Side-chain substitutions in a minibinder against a Martelella Arc-like protein

The binder covers a mostly helical surface of the Arc-like DNA binding domain-containing protein from Martelella, where nonpolar side chains lie among charged and polar ones. It is a minibinder of 69 residues with two helices. Every structure and effect on binding described here comes from computation, not experiment.

Target sequence: MAPKTNDKQRQSNQADYFPSRELDKYVLRMPDGLRDRIKRVAEENGRSMNAEMIARLEGSLEHDKVSRITKEDVEHALAIARGAEANERLLAGLAESSERLEAVTRRHLLHQVSALRSIASMFQTFMKAVQREKGVLSPDLSAMGDDAIANAHAVANDWEAIAQVDAKSDRDRQSR

Starting binder, the first current lead: MTRAELFEQAVESLKKWRKFLVDIQRVIMIVVDGDEISEEEIERAERRLERRLERAARLFERVPRRLLL

Here is the predicted structure of the unmutated complex.
Amino acid sequence: MAPKTNDKQRQSNQADYFPSRELDKYVLRMPDGLRDRIKRVAEENGRSMNAEMIARLEGSLEHDKVSRITKEDVEHALAIARGAEANERLLAGLAESSERLEAVTRRHLLHQVSALRSIASMFQTFMKAVQREKGVLSPDLSAMGDDAIANAHAVANDWEAIAQVDAKSDRDRQSR
Amino acid sequence: MTRAELFEQAVESLKKWRKFLVDIQRVIMIVVDGDEISEEEIERAERRLERRLERAARLFERVPRRLLL
């Protein structure tokens, strides 16, 4: 299907029409050479120029959504961590006389494990989205991302193990 | 494991969490902003994040020593 942006057909007729209600339409003016570049890429991908442009626009918008979500999730995780740490400080200052406060600390620790794993998963999804959009990342950047994910899982596993030891200690004291 | 040993492990794990948060911020900024952001801007953001995380760490380090035995 030939694009409606052919230079022989000036825009004047497009301005007077109400496009089909089945799909939205927009007339895009392209700089010299861009149309041919998109046509070649569309042919390489085995689809029309229209399909190629839509796929790239949707991918770009999804990239922005993923990036925005990831930044917000990092800030949310920091807020949770700060709140949890402040709460732990308060509880620890009161906990010298009560095993019950140890149980509260364990619940906060397990909450942090869940949050950390969720953030690591979102970051991994973000990295996969970037690789689809931009191709291969630099070795240094890719290594930094992989190391961050591995470190997050190591921390989550450490905290979970600590929480499990604390739970066992509670059961031992109760059985006495 | 003693109460003191549990808190010592938590302190060490918290250091690793702080590093994770700093590292993902750097990666996200480089990927999202690319050529539009300078290394200086990234370093400023890292310092801001580190200061917030240092405050949290100092609060945690003030845990009364009775809990550590």

1. Problem: Would Ser13Ala make this binder worse or better at binding the target? Solution: Worse, by prediction. Binder Ser13, in helix 1, rests against target Trp159, and with alanine no reliable binding arrangement emerges. The lost hydroxyl may matter, and serine stays.

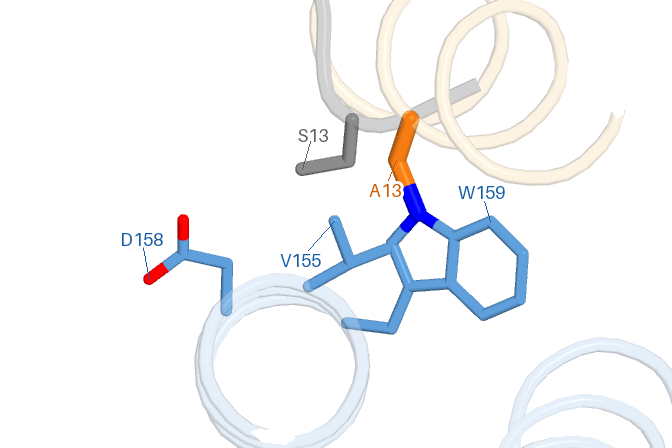
Ser13Ala with target Val155, Asp158 and Trp159; the old side chain is gray, the new one orange and target residues blue. The close-ups each come from a single predicted structure, whose polar contacts are dashed; the description keeps to bonds found in a majority of the models.

2. Problem: Is the Ala56Gly variant expected to bind worse? Solution: Yes, worse. Binder Ala56, in helix 2, only grazes target Glu85, yet the variant cannot be placed with confidence. Glycine's flexibility may loosen the helix, and alanine is retained.

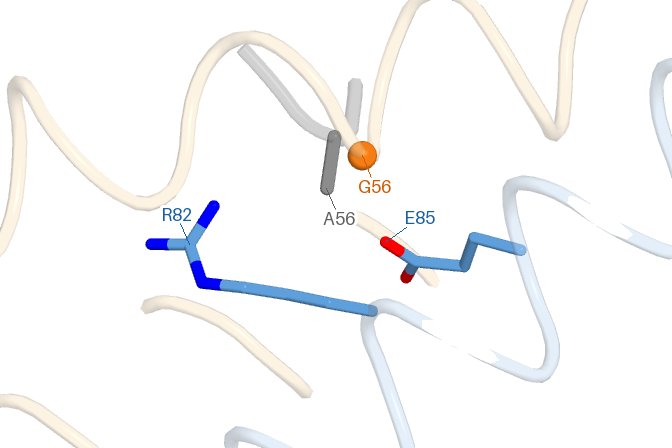
Ala56Gly, overlaid on the earlier pose, with target Arg82 and Glu85.

3. Problem: With Phe60Glu, would the binder hold the target more firmly? Solution: No, it is predicted to hold about as firmly as before. Binder Phe60, in helix 2, brushes target Glu88, whereas glutamate finds no lasting partner. The binder shifts, and its Leu59 leaves target Arg89. The ring seems to add little at this stage, and the current lead stands.

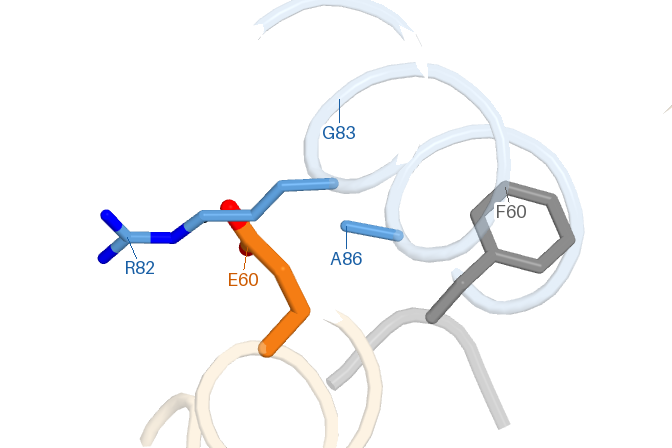
Phe60Glu, with the old binder overlaid on the new pose, beside target Arg82, Gly83 and Ala86.

4. Problem: Is predicted binding lower or higher after Met29Asp and Val63Ile? Solution: Lower. Binder Met29, in helix 1, has no stable contact, and Val63, in helix 2, just reaches target Ala92. The variant has no dependable placement and is dropped. Aspartate's poor fit to helices or isoleucine's extra bulk could be responsible.

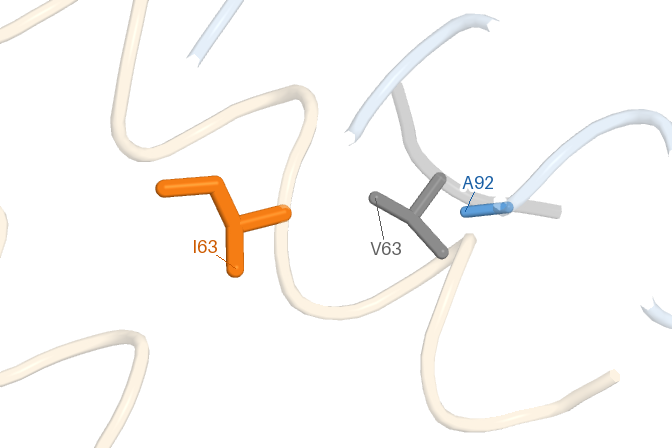
Val63Ile, overlaid on the earlier pose, with target Ala92.

5. Problem: Do Ile30Lys and Pro64Leu together improve or worsen binding? Solution: They greatly improve predicted binding. Binder position 30, in helix 1, lies against target Leu141 before and after, while position 64, in helix 2, has no consistent contact in either form. The binder shifts: its Leu68 meets target Ile162, its Val27 leaves target Leu141, and its Leu59 leaves target Arg89. Removing proline may steady helix 2, and lysine may suit a partly exposed site, but neither is tested alone. Both carry forward in the new current lead.

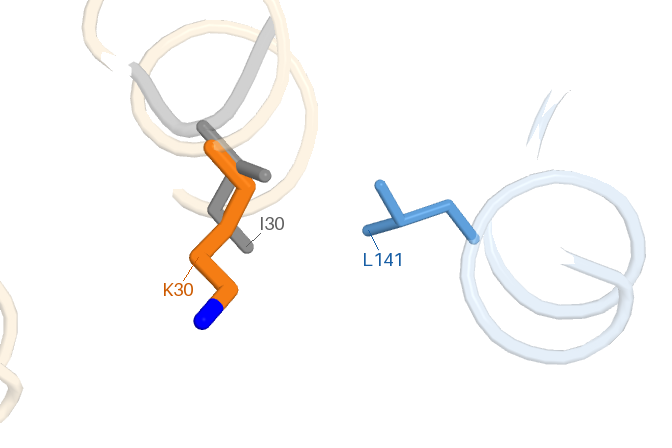
Ile30Lys with target Leu141.

6. Problem: If we swap in Val27Glu and Val63Ser, does the binder hold on any differently? Solution: Yes, its predicted hold is far weaker. In the current lead, binder Val27 (helix 1) nestles against target Phe123, Met127 and Met144, and binder Val63 against target Thr105. The variant cannot be positioned reliably and is discarded. Burying a charge among nonpolar groups is probably costly, though serine may also give up useful packing.

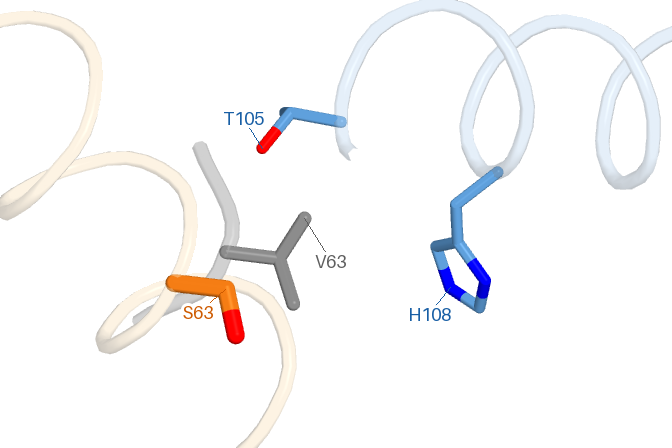
Val63Ser, overlaid on the earlier pose, with target Thr105 and His108.

7. Problem: Hypothetically, would Leu59Ala make binding worse or better? Solution: Neither, as computed. At this helix 2 position, both side chains lack a persistent target contact, which may explain the tolerance. Elsewhere, binder Ser13 trades its hydrogen bond to target Asp158 and its packing against target Trp159 for a hydrogen bond to that tryptophan. Leucine stays.

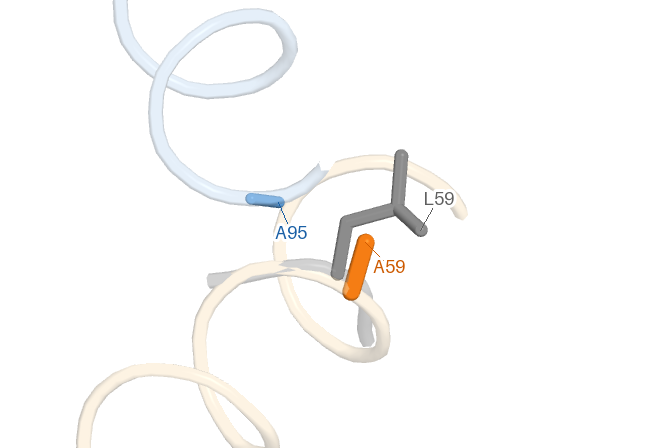
Leu59Ala, with the old binder overlaid on the new pose, beside target Ala95.

8. Problem: Is the Asp23Lys variant going to bind worse? Solution: Yes, far worse in the prediction. Binder Asp23, in helix 1, skims target Met144 and Ala148. Lysine packs against both and forms a salt bridge with target Asp147, while binder Ser13 rearranges as in design 7. These contacts do not explain the loss, and aspartate is kept.

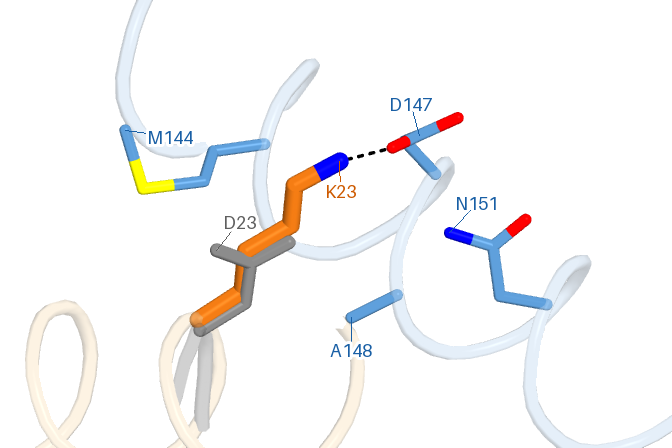
Asp23Lys, with the old binder overlaid on the new pose, beside target Met144, Asp147, Ala148 and Asn151.

9. Problem: Given Ile24Leu, would the binder grip more firmly? Solution: No, its modelled grip is much weaker. Both side chains reach from helix 1 to target Phe123. Binder Leu14 loses contact with target Trp159, and binder Ser13 rearranges again, although that carries no apparent cost in design 7. The two side chains differ only in branching, so the site seems to demand a precise shape. Isoleucine remains.

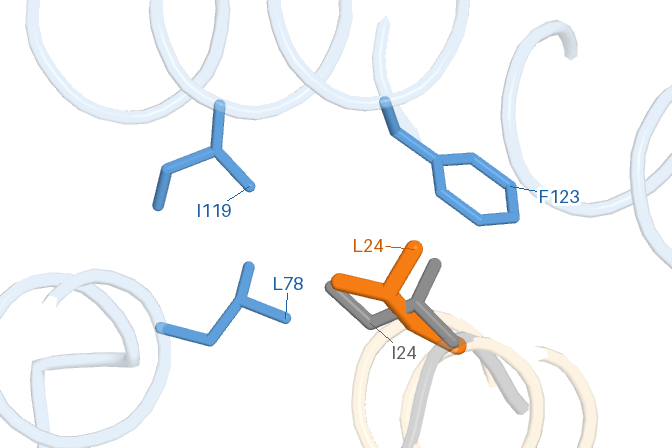
Ile24Leu, with the old binder overlaid on the new pose, beside target Leu78, Ile119 and Phe123.

10. Problem: Is computed binding lower or higher after Ile24Trp? Solution: Much lower. Binder Ile24 fits against target Phe123, but tryptophan yields no trustworthy complex. The large ring probably overfills a site that already rejects leucine's shape. The current lead is unchanged.

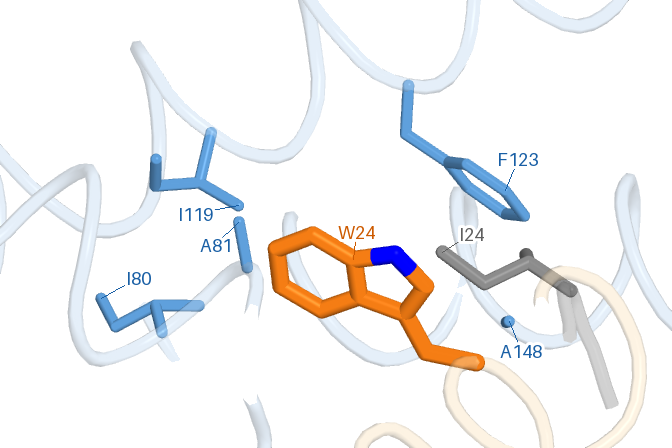
Ile24Trp with target Ile80, Ala81, Ile119, Phe123 and Ala148.

11. Problem: Can you tell whether Phe20Asn improves or worsens binding? Solution: It sharply worsens predicted binding. Binder Phe20, in helix 1, sits among target Leu116, Ile119, Ala120, Ala148 and Ala152. Asparagine keeps only Ala148 and Ala152, and a new contact from binder Ile24 to target Ala148 does not compensate. A small polar group likely leaves this hydrophobic pocket underfilled. Phenylalanine stays.

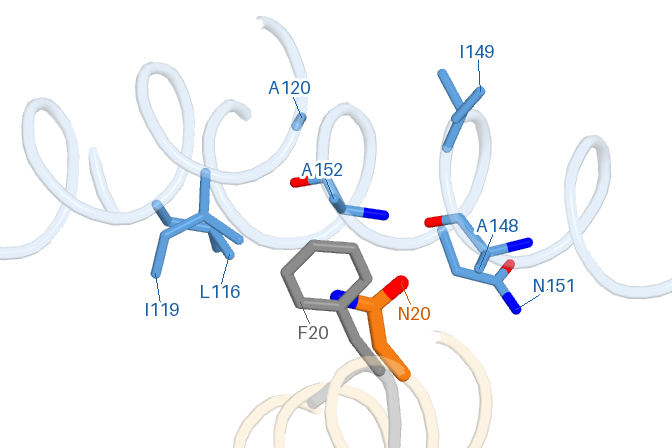
Phe20Asn with target Leu116, Ile119, Ala120, Ala148 and Ala152.

12. Problem: If we swap in Trp17Arg, does the binder hold on any differently? Solution: Yes, it is predicted to hold on better. Binder Trp17, in helix 1, contacts target Leu116, Val155 and Trp159. Arginine keeps Val155 and Trp159, adding a salt bridge to target Glu88 and a hydrogen bond to target Gln112. Its long stem and charged tip appear to suit this mixed surface. Binder Val32, Leu53 and Ala56 also gain contacts with target Ser67, Ala81 and Glu85, respectively. This design becomes the current lead.

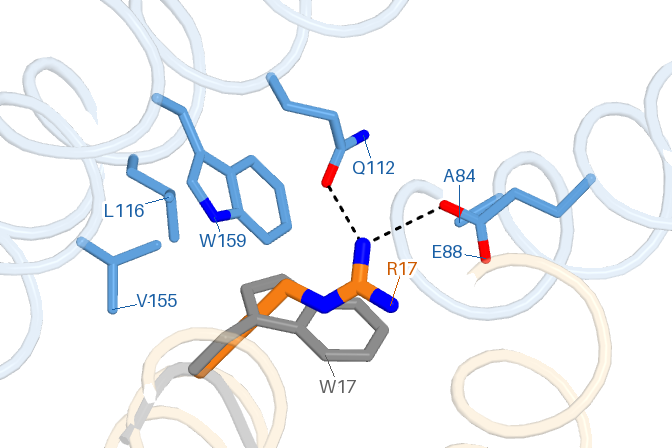
Trp17Arg, with the old binder overlaid on the new pose, beside target Glu88, Gln112, Leu116, Val155 and Trp159.

13. Problem: Would Ala56Ile with Leu59Arg make binding worse or better? Solution: Worse, as modelled. In helix 2 of the current lead, Ala56 touches target Glu85, and Leu59 again meets target Arg89. Neither replacement keeps a stable contact, and binder Lys16, Leu53 and Val63 lose their packing against target Asn151, Ala81 and Ala92, respectively. Isoleucine's branching or repulsion between the arginines might disturb the helix's seating. The pair is not adopted.

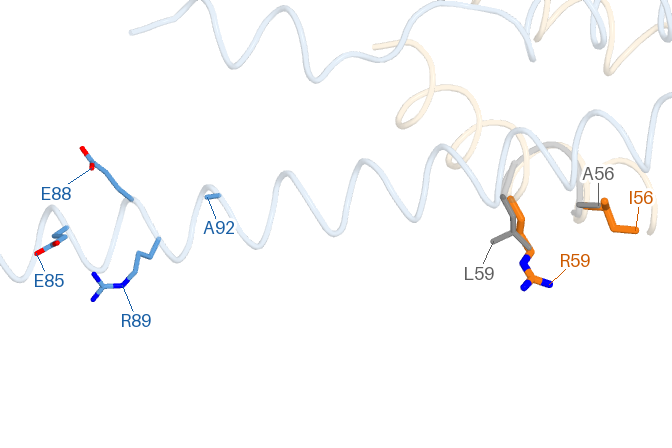
Ala56Ile and Leu59Arg with target Glu85, Glu88, Arg89 and Ala92.

14. Problem: Is the variant with Arg55Trp and Ala56His expected to bind worse? Solution: No, about equally. Binder Arg55, in helix 2, forms a salt bridge with target Glu85 but lies near the like charge of target Arg89; tryptophan engages neither. Histidine keeps alanine's contact with target Glu85, and both touches and hydrogen-bonds to target Arg89. Binder Arg17 gains target Leu116, while binder Leu53 loses target Ala81 and binder Phe60 loses target Leu91 and Thr105. Gains and losses may cancel, and the current lead stands.

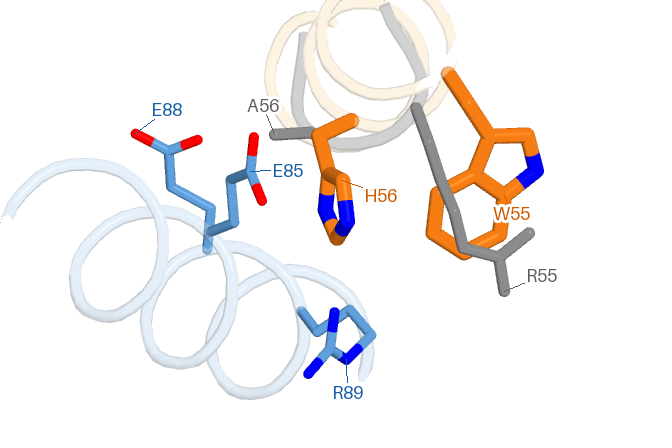
Arg55Trp and Ala56His with target Glu85, Glu88 and Arg89.

15. Problem: With Ala4Glu, would the binder hold on more firmly? Solution: No, about as firmly as before, by prediction. Neither side chain at this helix 1 position steadily engages the target, which may be why the charge is tolerated. Binder Arg3 loses a hydrogen bond to the backbone of target Asp166, and binder Leu68 leaves target Ile162, without evident cost. Alanine stays.

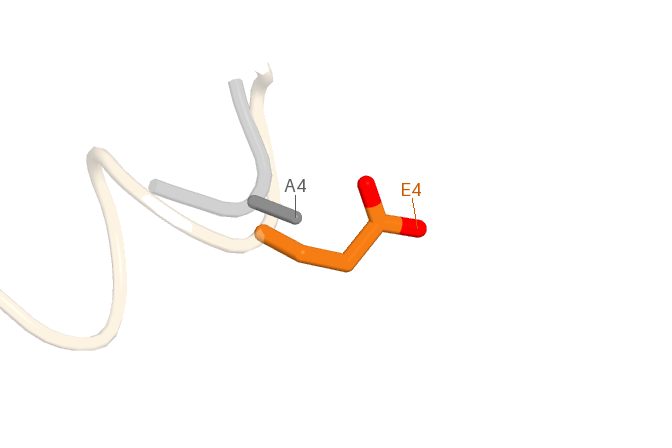
Ala4Glu, with no target residue near enough to draw.

The best overall is design 12, which carries Trp17Arg, Ile30Lys and Pro64Leu. It is predicted to bind far better than the starting binder, and its interface is modelled with confidence.

Final sequence: MTRAELFEQAVESLKKRRKFLVDIQRVIMKVVDGDEISEEEIERAERRLERRLERAARLFERVLRRLLL

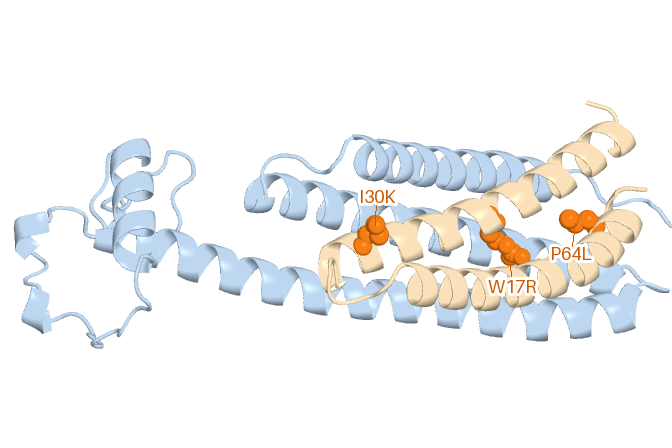
The final complex, with the target pale blue, the binder pale orange and side chains that differ from the start as orange spheres.

The predictions favor a closely fitted nonpolar face on binder helix 1. This means an aromatic ring at position 20 for the pocket around target Leu116 and Ile119, isoleucine at 24 against target Phe123, and probably a small hydrophobic residue at 27. Near target Trp159, they favor serine at binder position 13 and arginine at 17, which also reaches target Glu88 and Gln112. Binder Lys30 and Leu64 are favored as a pair. Helix 2 adds packing through binder Ala56, Phe60 and Val63, although some substitutions along it are neutral.

The predictions count against leucine or tryptophan at binder position 24, asparagine at 20, alanine at 13, glycine at 56, and lysine at 23 despite its salt bridge. They also disfavor Val27Glu with Val63Ser, Met29Asp with Val63Ile, and Ala56Ile with Leu59Arg, without showing which member of each pair is responsible.